The target is a pyridoxamine 5'-phosphate oxidase-like protein from Microbacteriaceae. The site spans a helix near its N-terminus, neighbouring strands and the loops around them, mixing hydrophobic and charged side chains. The binder is a 113-residue nanobody, numbered sequentially rather than by an antibody scheme.

Target sequence: MSDVESDPVALLTEEDCWALLERGALGRLAVAVDGVVDLYPVNYAVDRRRILFKTNPGTKLAALTVNRHVAFEIDGTDEQSAWSVVVKGEARPLETMAEQFDAERLPIVSWLPTAKSRVVVLVPTSVSGRGFLRGEEPDAAWY

Starting nanobody: DVQLQASGGGSVQAGGSLRLSCVASQNLSNFYLLGWYRQVPGSQRERVALIISGVIIYAGSVEGRFTISRDNAKNSIYLQMNNLKPEDSAVYYCRAASRGTYWGQGTQVTVSS

A model of the two together, with the target as the first chain:
């Protein structure tokens, strides 16, 4: 019936979002602890539509096991356009030997030279993405 | 409004090749996303290949066999499909997105064993 559809909001599909997430390696994790929001750059991998990254003990990232709600973001640009993808969900450390074994094959880089890193999984509750042309002001409703 | 016209589909035996074309009614620089999707009746439309802000992404099932490209002078997007398999049979749709998303009318690809 209708082969052409106009969407007044420049949204990426969920499949577009995962395709972009799967090509990337670095993102930003937002974590709230006691009402304070901190932002952490993390190297990550995607596995079965989940986000996996390593943490170092003794950091504020250890609070991820107390605060179960997080947001994760990646973005990109070229000369004419930009895009961003946000994943919201619950973060937890990997718990089983099977999970830990499976994660060893993933290319998750540790930023610190320590063998004590642990893998955290972000299980998504939502994924959203946006795109726009550079120099174009988004409608106020976007913000 | 944006119009996309897809063409180049047809019937081919497994192992063959086809090149799909999609002509846009506007300059391709007006879009941050250009791509090809496909749909088998009764299934959801699935991603085949995308160009998003210069990043090219393929579905795993077509990587190494299909190539997306663009010709800005002709306002055209292409999908070169090599080593075709019966499971590649579908209606192929081109897509362009900016503030809205636009779809072509589709072109049928049929690959026989």
């Amino acid at each position: 019936m209708s082969d052409v559809e106009s969407d007044p909001v420049a949204l990426l599909t969920e499949e577009d979002c995962w395709a972009l997430l799967e090509r990337g390696a670095l993102g930003r994790l937002a974590v709230a602890v006691d009402g304070v929001v901190d932002l952490y750059p993390v190297n990550y991998a995607v596995d079965r539509r989940r986000i996996l990254f390593k943490t170092n003990p003794g950091t504020k990232l250890a609070a991820l096991t107390v605060n179960r709600h997080v947001a994760f973001e990646i973005d990109g640009t070229d000369e004419q356009s930009a895009w961003s993808v946000v994943v919201k969900g619950e973060a937890r450390p990997l718990e089983t030997m099977a999970e830990q074994f499976d994660a060893e094959r993933l290319p998750i880089v540790s930023w610190l030279p320590t063998a004590k890193s642990r893998v955290v999984v972000l299980v998504p509750t939502s994924v959203s993405g946006r795109g726009f042309l550079r120099g174009e002001e988004p409608d106020a409703a976007w913000y | 409004d944006v119009q996309l016209q897809a063409s180049g589909g047809g019937s081919v035996q497994a192992g063959g090749s086809l090149r799909l074309s999609c002509v846009a009614s506007q300059n391709l620089s007006n879009f941050y996303l250009l791509g090809w999707y496909r749909q088998v009746p009764g299934s959801q439309r699935e991603r085949v290949a995308l160009i998003i802000s210069g990043v090219i992404i393929y579905a795993g099932s077509v990587e190494g066999r299909f190539t997306i490209s663009r010709d800005n002078a002709k306002n055209s997007i292409y999908l070169q499909m090599n080593n075709l398999k019966p499971e590649d049979s579908a209606v192929y749709y081109c897509r362009a997105a900016s503030r809205g998303t636009y779809w072509g009318q589709g072109t049928q690809v049929t690959v026989s064993s």

All structures and binding changes here are computed predictions, not experimental observations. Each mutant is compared with the parent sequence, the best design up to that point, and replacements are always in the nanobody.

What follows from N30F in CDR1 together with S53N in CDR2?

Prediction: The mutant is predicted to bind far more weakly. In the parent sequence, N30 grazes target L133, while S53 rests against target D78 and hydrogen-bonds to S81. The mutant cannot be placed reliably, and neither replacement can be blamed alone.

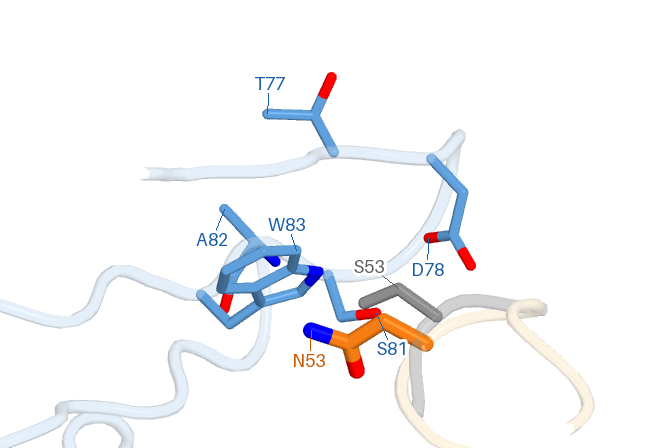
S53N near target D78, S81 and W83, with the old side chain gray, the new one orange and target residues blue. Each close-up shows one of several predicted models, with close polar atoms joined by dashes; the text follows the consensus of the predictions, so the two can differ.

How does the pair Y32N and S53H fare?

Prediction: Much weaker binding is predicted. Y32 in CDR1 originally lies against target A10, L12, G131 and F132. Asparagine offers less surface there, and histidine might crowd target S81, but without a dependable structure the cause stays open.

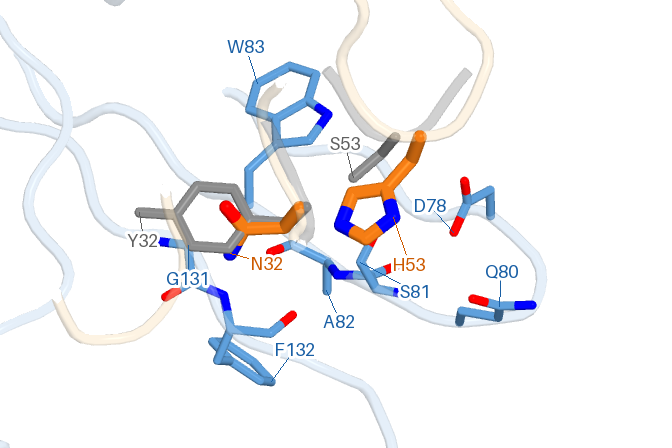
Y32N and S53H laid onto the earlier pose, near target D78, S81, G131 and F132.

What do G54N and V55W do in CDR2?

Prediction: This mutant is predicted to bind more tightly and becomes the parent sequence. V55 meets only target R23, whereas W55 also covers L20, G24 and W83. Position 54 trades a backbone hydrogen bond to target D78 for a light touch. The broad indole plausibly buries more hydrophobic surface, though the pairing prevents assigning credit.

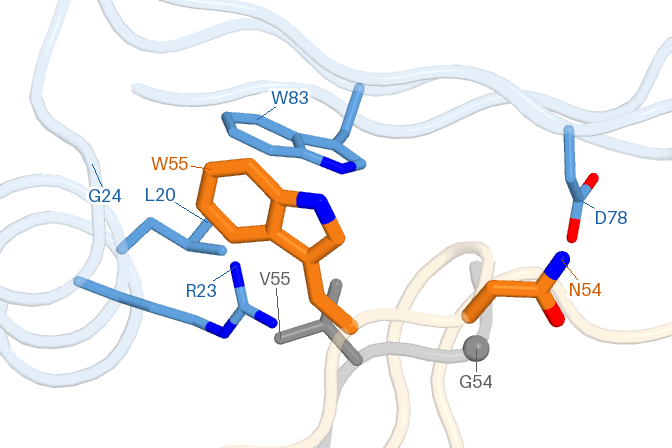
V55W and G54N with target L20, R23, G24, D78 and W83.

What is the effect of Y32L?

Prediction: The nanobody is predicted to bind far more tightly, and L32 is kept. Tyrosine contacts target A10, L12, G131 and F132 and hydrogen-bonds to the A10 backbone; leucine retains only G131. Nanobody S53 gains contact with target D78, while nanobody Y37 loses its hydrogen bond to target D16. These contacts do not explain the gain, but leucine may fit more easily than a rigid ring.

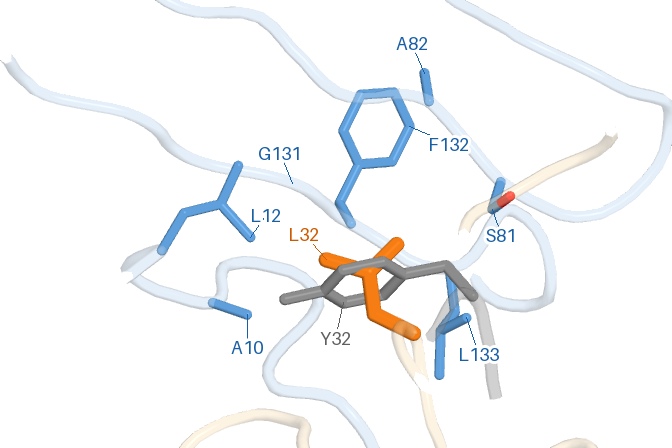
Y32L among target A10, L12, G131, F132 and L133.

Does F31I in CDR1 alter binding?

Prediction: Predicted binding is about the same, so F31 stays. Either side chain only brushes target L133, suggesting a peripheral position. Nanobody S53 picks up target T77 as nanobody I52 loses target L20.

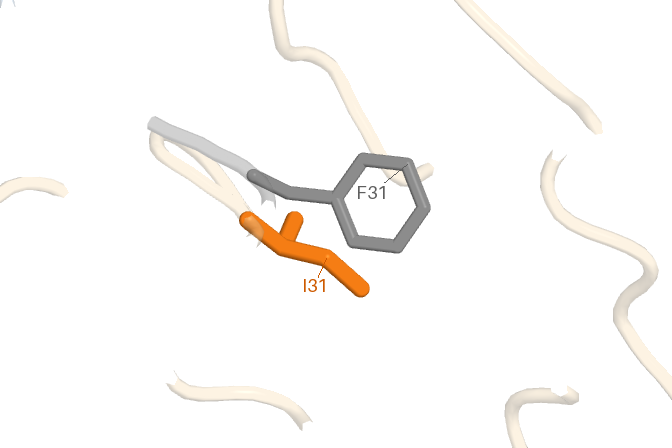
F31I, with no target residue close enough to draw.

What happens with N54L?

Prediction: The mutant is predicted to bind about as tightly as before, and N54 remains. In the current parent sequence, N54 touches target D78 and makes a backbone hydrogen bond to it. Leucine keeps the contact without the bond, and nanobody L32 reaches target L133, perhaps compensating.

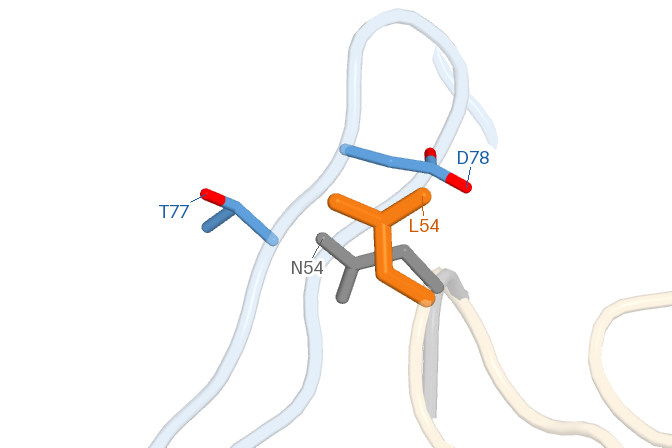
N54L beside target T77 and D78.

How does I56V in CDR2 compare?

Prediction: Essentially no change in binding is predicted, and I56 is retained. Both residues hydrogen-bond to target R23 through their backbone, which probably makes the shorter side chain unimportant.

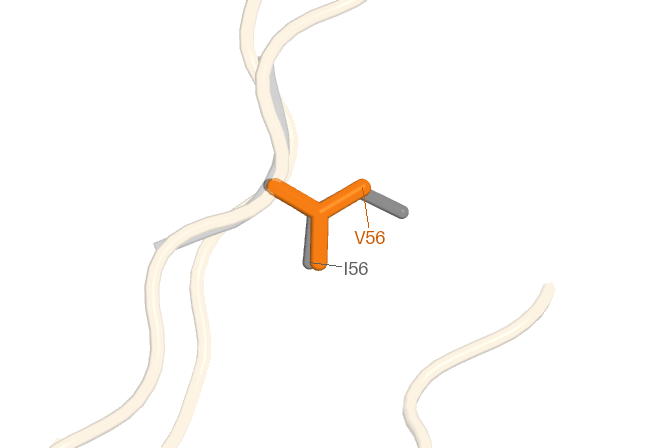
I56V, with no target residue within drawing distance.

What comes of combining L32M, L33P and S53R?

Prediction: The combination is predicted to bind far more weakly and is dropped. In the parent sequence, L32 meets target G131, L33 meets target D16, and S53 engages target D78 and S81. No trustworthy arrangement emerges for the mutant. Proline could distort the backbone or arginine could be too bulky, but their effects cannot be separated.

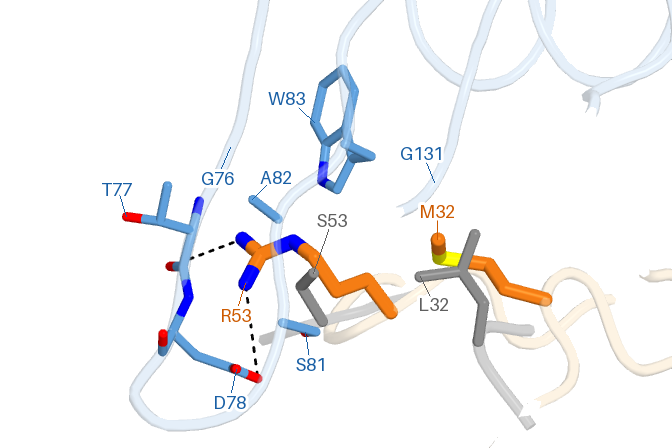
L32M and S53R near target D78, S81, W83 and G131.

What does S53A do alone?

Prediction: It is predicted to bind more weakly, so serine stays. Alanine still touches target D78 but lacks the hydroxyl that bonds to target S81. That loss probably matters in this parent sequence, despite a new contact between nanobody R99 and target P8.

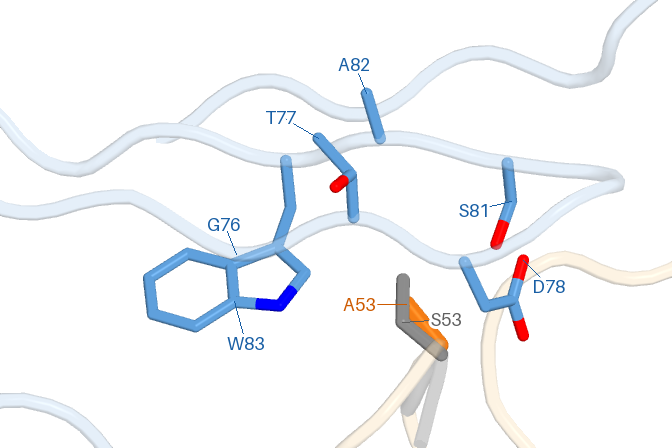
S53A with target D78, S81 and W83.

How does the nanobody respond to I57M in CDR2 with S98Y and G100E in CDR3?

Prediction: Tighter binding is predicted, and all three enter the parent sequence. S98 skims target A10 and L11, whereas Y98 lies against target A10, F132, L133 and E136 and hydrogen-bonds to the backbones of P8 and L133. M57 keeps isoleucine's contacts with target A19, L20 and R23, and position 100 has no lasting contact either way.

Elsewhere, nanobody L32 reaches target L133, framework R47 forms a salt bridge with target E22, and nanobody S53 swaps packing against target D78 for a hydrogen bond. Tyrosine, offering both a ring and a hydroxyl, is a plausible contributor, but it is not tested alone.

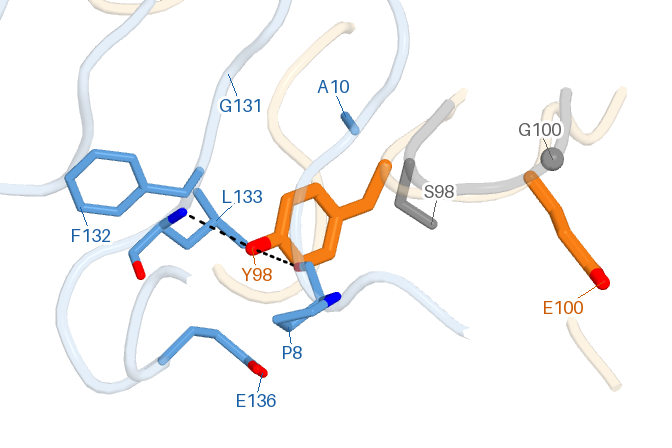
S98Y and G100E, with target P8, A10, F132, L133 and E136.

What is the result of W55F?

Prediction: This mutant is predicted to bind more weakly, and W55 is kept. Phenylalanine holds target R23 and W83 and adds G76, but gives up L20 and G24. Nanobody S53 also loses its hydrogen bond to target D78. The larger indole seems to span helix and strand better.

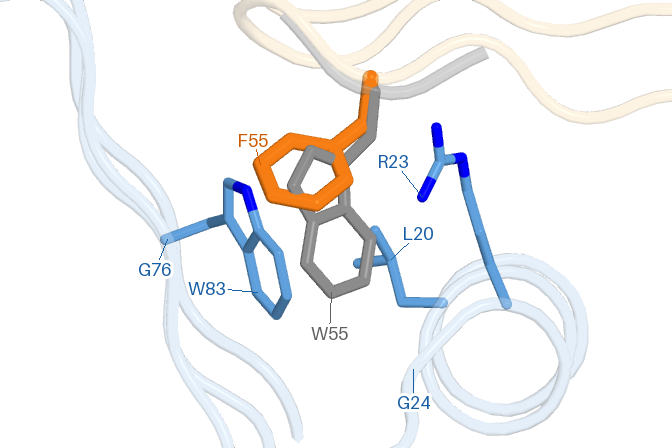
W55F among target L20, R23, G24, G76 and W83.

Where do L50R in CDR2 and R95G and R99K in CDR3 lead?

Prediction: Binding is predicted to be far weaker, and none is adopted. G95 loses arginine's salt bridge to target D16, while R50 forms one where leucine hardly touched. K99 leaves target P8 for faint contact with V9 and A10. The nanobody shifts: its L33 leaves target D16, and its R47 trades target A19 and E22 for T13. A relocated salt bridge apparently cannot offset the combined disruption.

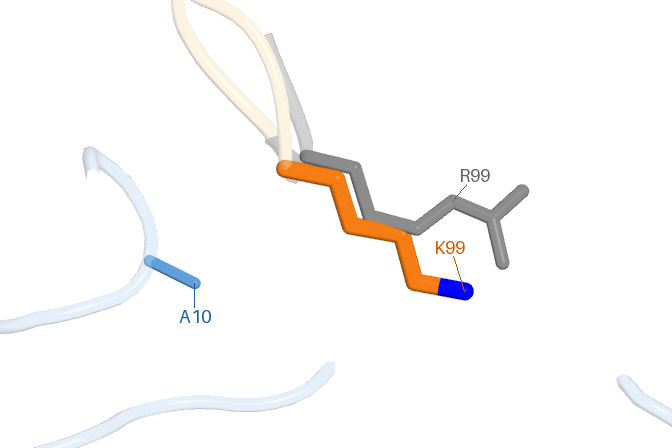
R99K near target A10, with the old binder laid onto the new pose.

What about S53G, N54D and I56V together?

Prediction: Predicted binding is roughly unchanged, and the parent sequence stands. G53 loses serine's hydrogen bonds to target D78 and S81. D54 keeps its contact and backbone bond with target D78 despite their like charges, and V56 keeps its backbone bond to target R23. Given S53A, the contacts do not explain this tolerance; serine's bonds appear dispensable in some settings.

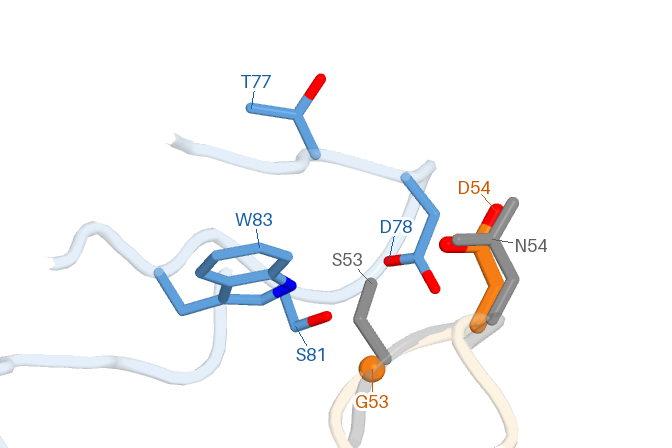
N54D and S53G beside target T77, D78, S81 and W83.

How does L32F affect the complex?

Prediction: The mutant is predicted to bind much more weakly, so leucine remains. L32 touches target G131 and L133, while phenylalanine meets L12, W83 and G131 in a shifted pose. Nanobody L33 loses target L12 and D16, and nanobody R99 loses target P8. Accommodating the ring seems to displace other contacts.

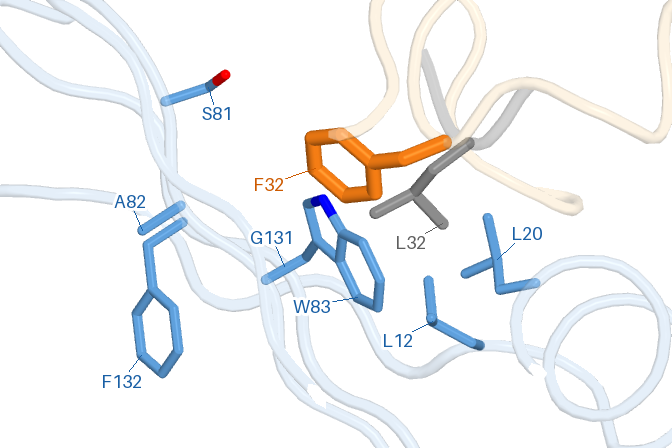
L32F near target L12, W83 and G131, with the old binder laid onto the new pose.

What does L32Y, restoring the starting residue, do?

Prediction: Far weaker binding is predicted, and L32 again stays. The nanobody adopts a different pose, with tyrosine leaving target G131 and L133 to meet L20, A82 and W83 and hydrogen-bond to S81. Together with Y32L and L32F, this suggests that aromatic bulk fits poorly here.

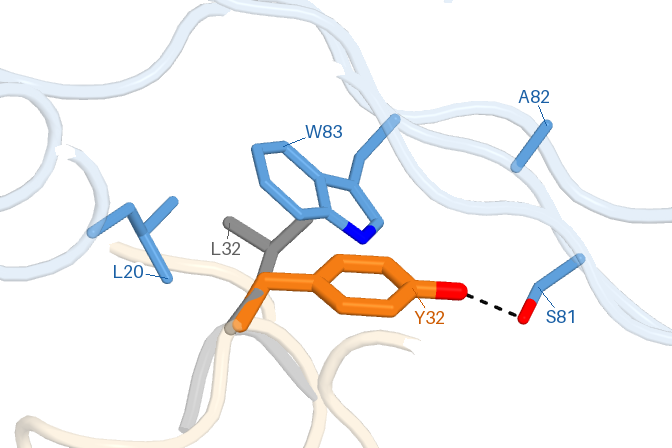
L32Y near target L20, S81, A82 and W83, with the old binder laid onto the new pose.

What follows from I52A in CDR2 with W55V and Y98G?

Prediction: The mutant is predicted to bind far more weakly and is set aside. Unlike isoleucine, A52 scarcely reaches target L20 and W83. V55 retains only target R23, and G98 replaces tyrosine's packing and hydrogen bonds with glancing contact at target V9 and A10. The salt bridge to target E22 also disappears. Lost buried surface is a likely cause, though each replacement's share is unknown.

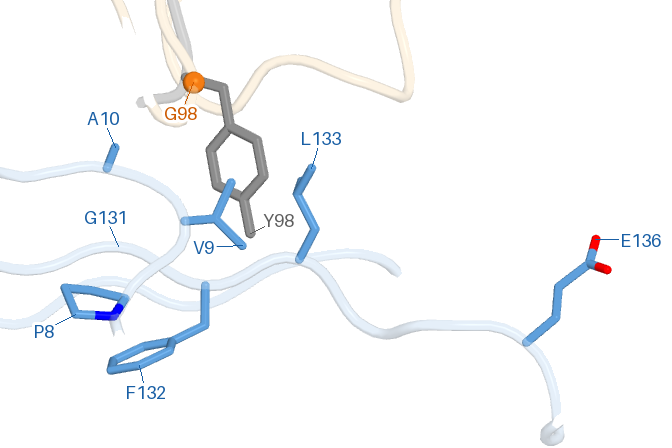
Y98G with target P8, V9, A10, F132, L133 and E136.

How do F31D, L33V and S53G fare together?

Prediction: They are predicted to make the nanobody bind much more weakly, leaving the parent sequence in place. Position 31 still only brushes target L133, V33 largely withdraws from target L12 and D16, and G53 loses the bonds to target D78 and S81. Nanobody I52 loses target W83, and nanobody W55 trades target L20 and G24 for G76. Since S53G is tolerated in another mutant, the CDR1 replacements or the combination may be responsible.

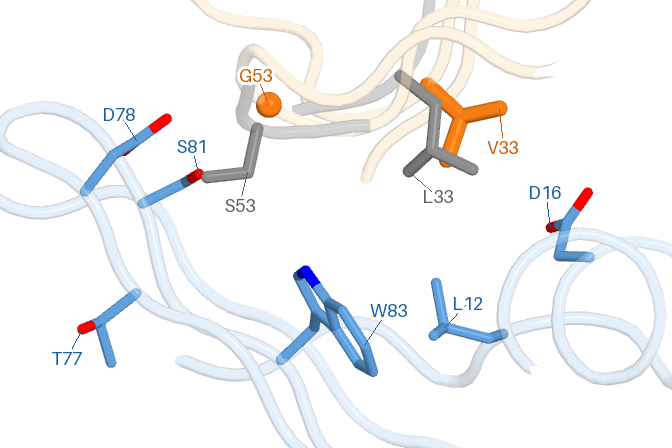
S53G and L33V with target L12, D16, D78, S81 and W83.

The best design carries Y32L, G54N, V55W, I57M, S98Y and G100E. It is predicted to bind far more tightly than the starting nanobody, with a confidently modelled interface.

Final sequence: DVQLQASGGGSVQAGGSLRLSCVASQNLSNFLLLGWYRQVPGSQRERVALIISNWIMYAGSVEGRFTISRDNAKNSIYLQMNNLKPEDSAVYYCRAAYRETYWGQGTQVTVSS

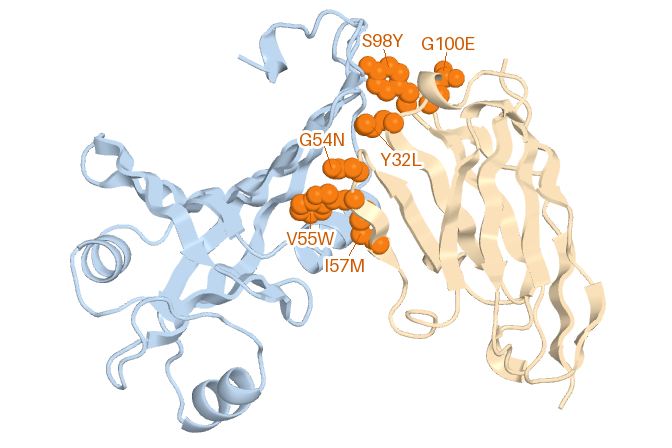
The whole final complex, with the target pale blue, the binder pale orange and side chains that differ from the start as orange spheres.

Against this target, the predictions favor hydrophobic cover around target L20, R23 and W83, supplied by nanobody I52, W55 and M57, with tryptophan preferred to phenylalanine at 55. They favor leucine at 32 beside target G131 and L133, and serine over alanine at 53 beside target D78 and S81. The best model also sets Y98 against the target's P8 and L133 backbones and L33 against target L12 and D16, with salt bridges from R95 to target D16 and R47 to target E22, although none of these is tested alone.

Nanobody positions 31, 54 and 56 tolerate the single replacements tried. The predictions argue against an aromatic ring at 32, and against combinations that put a larger residue at 53, remove R95 or shrink the main packing side chains together.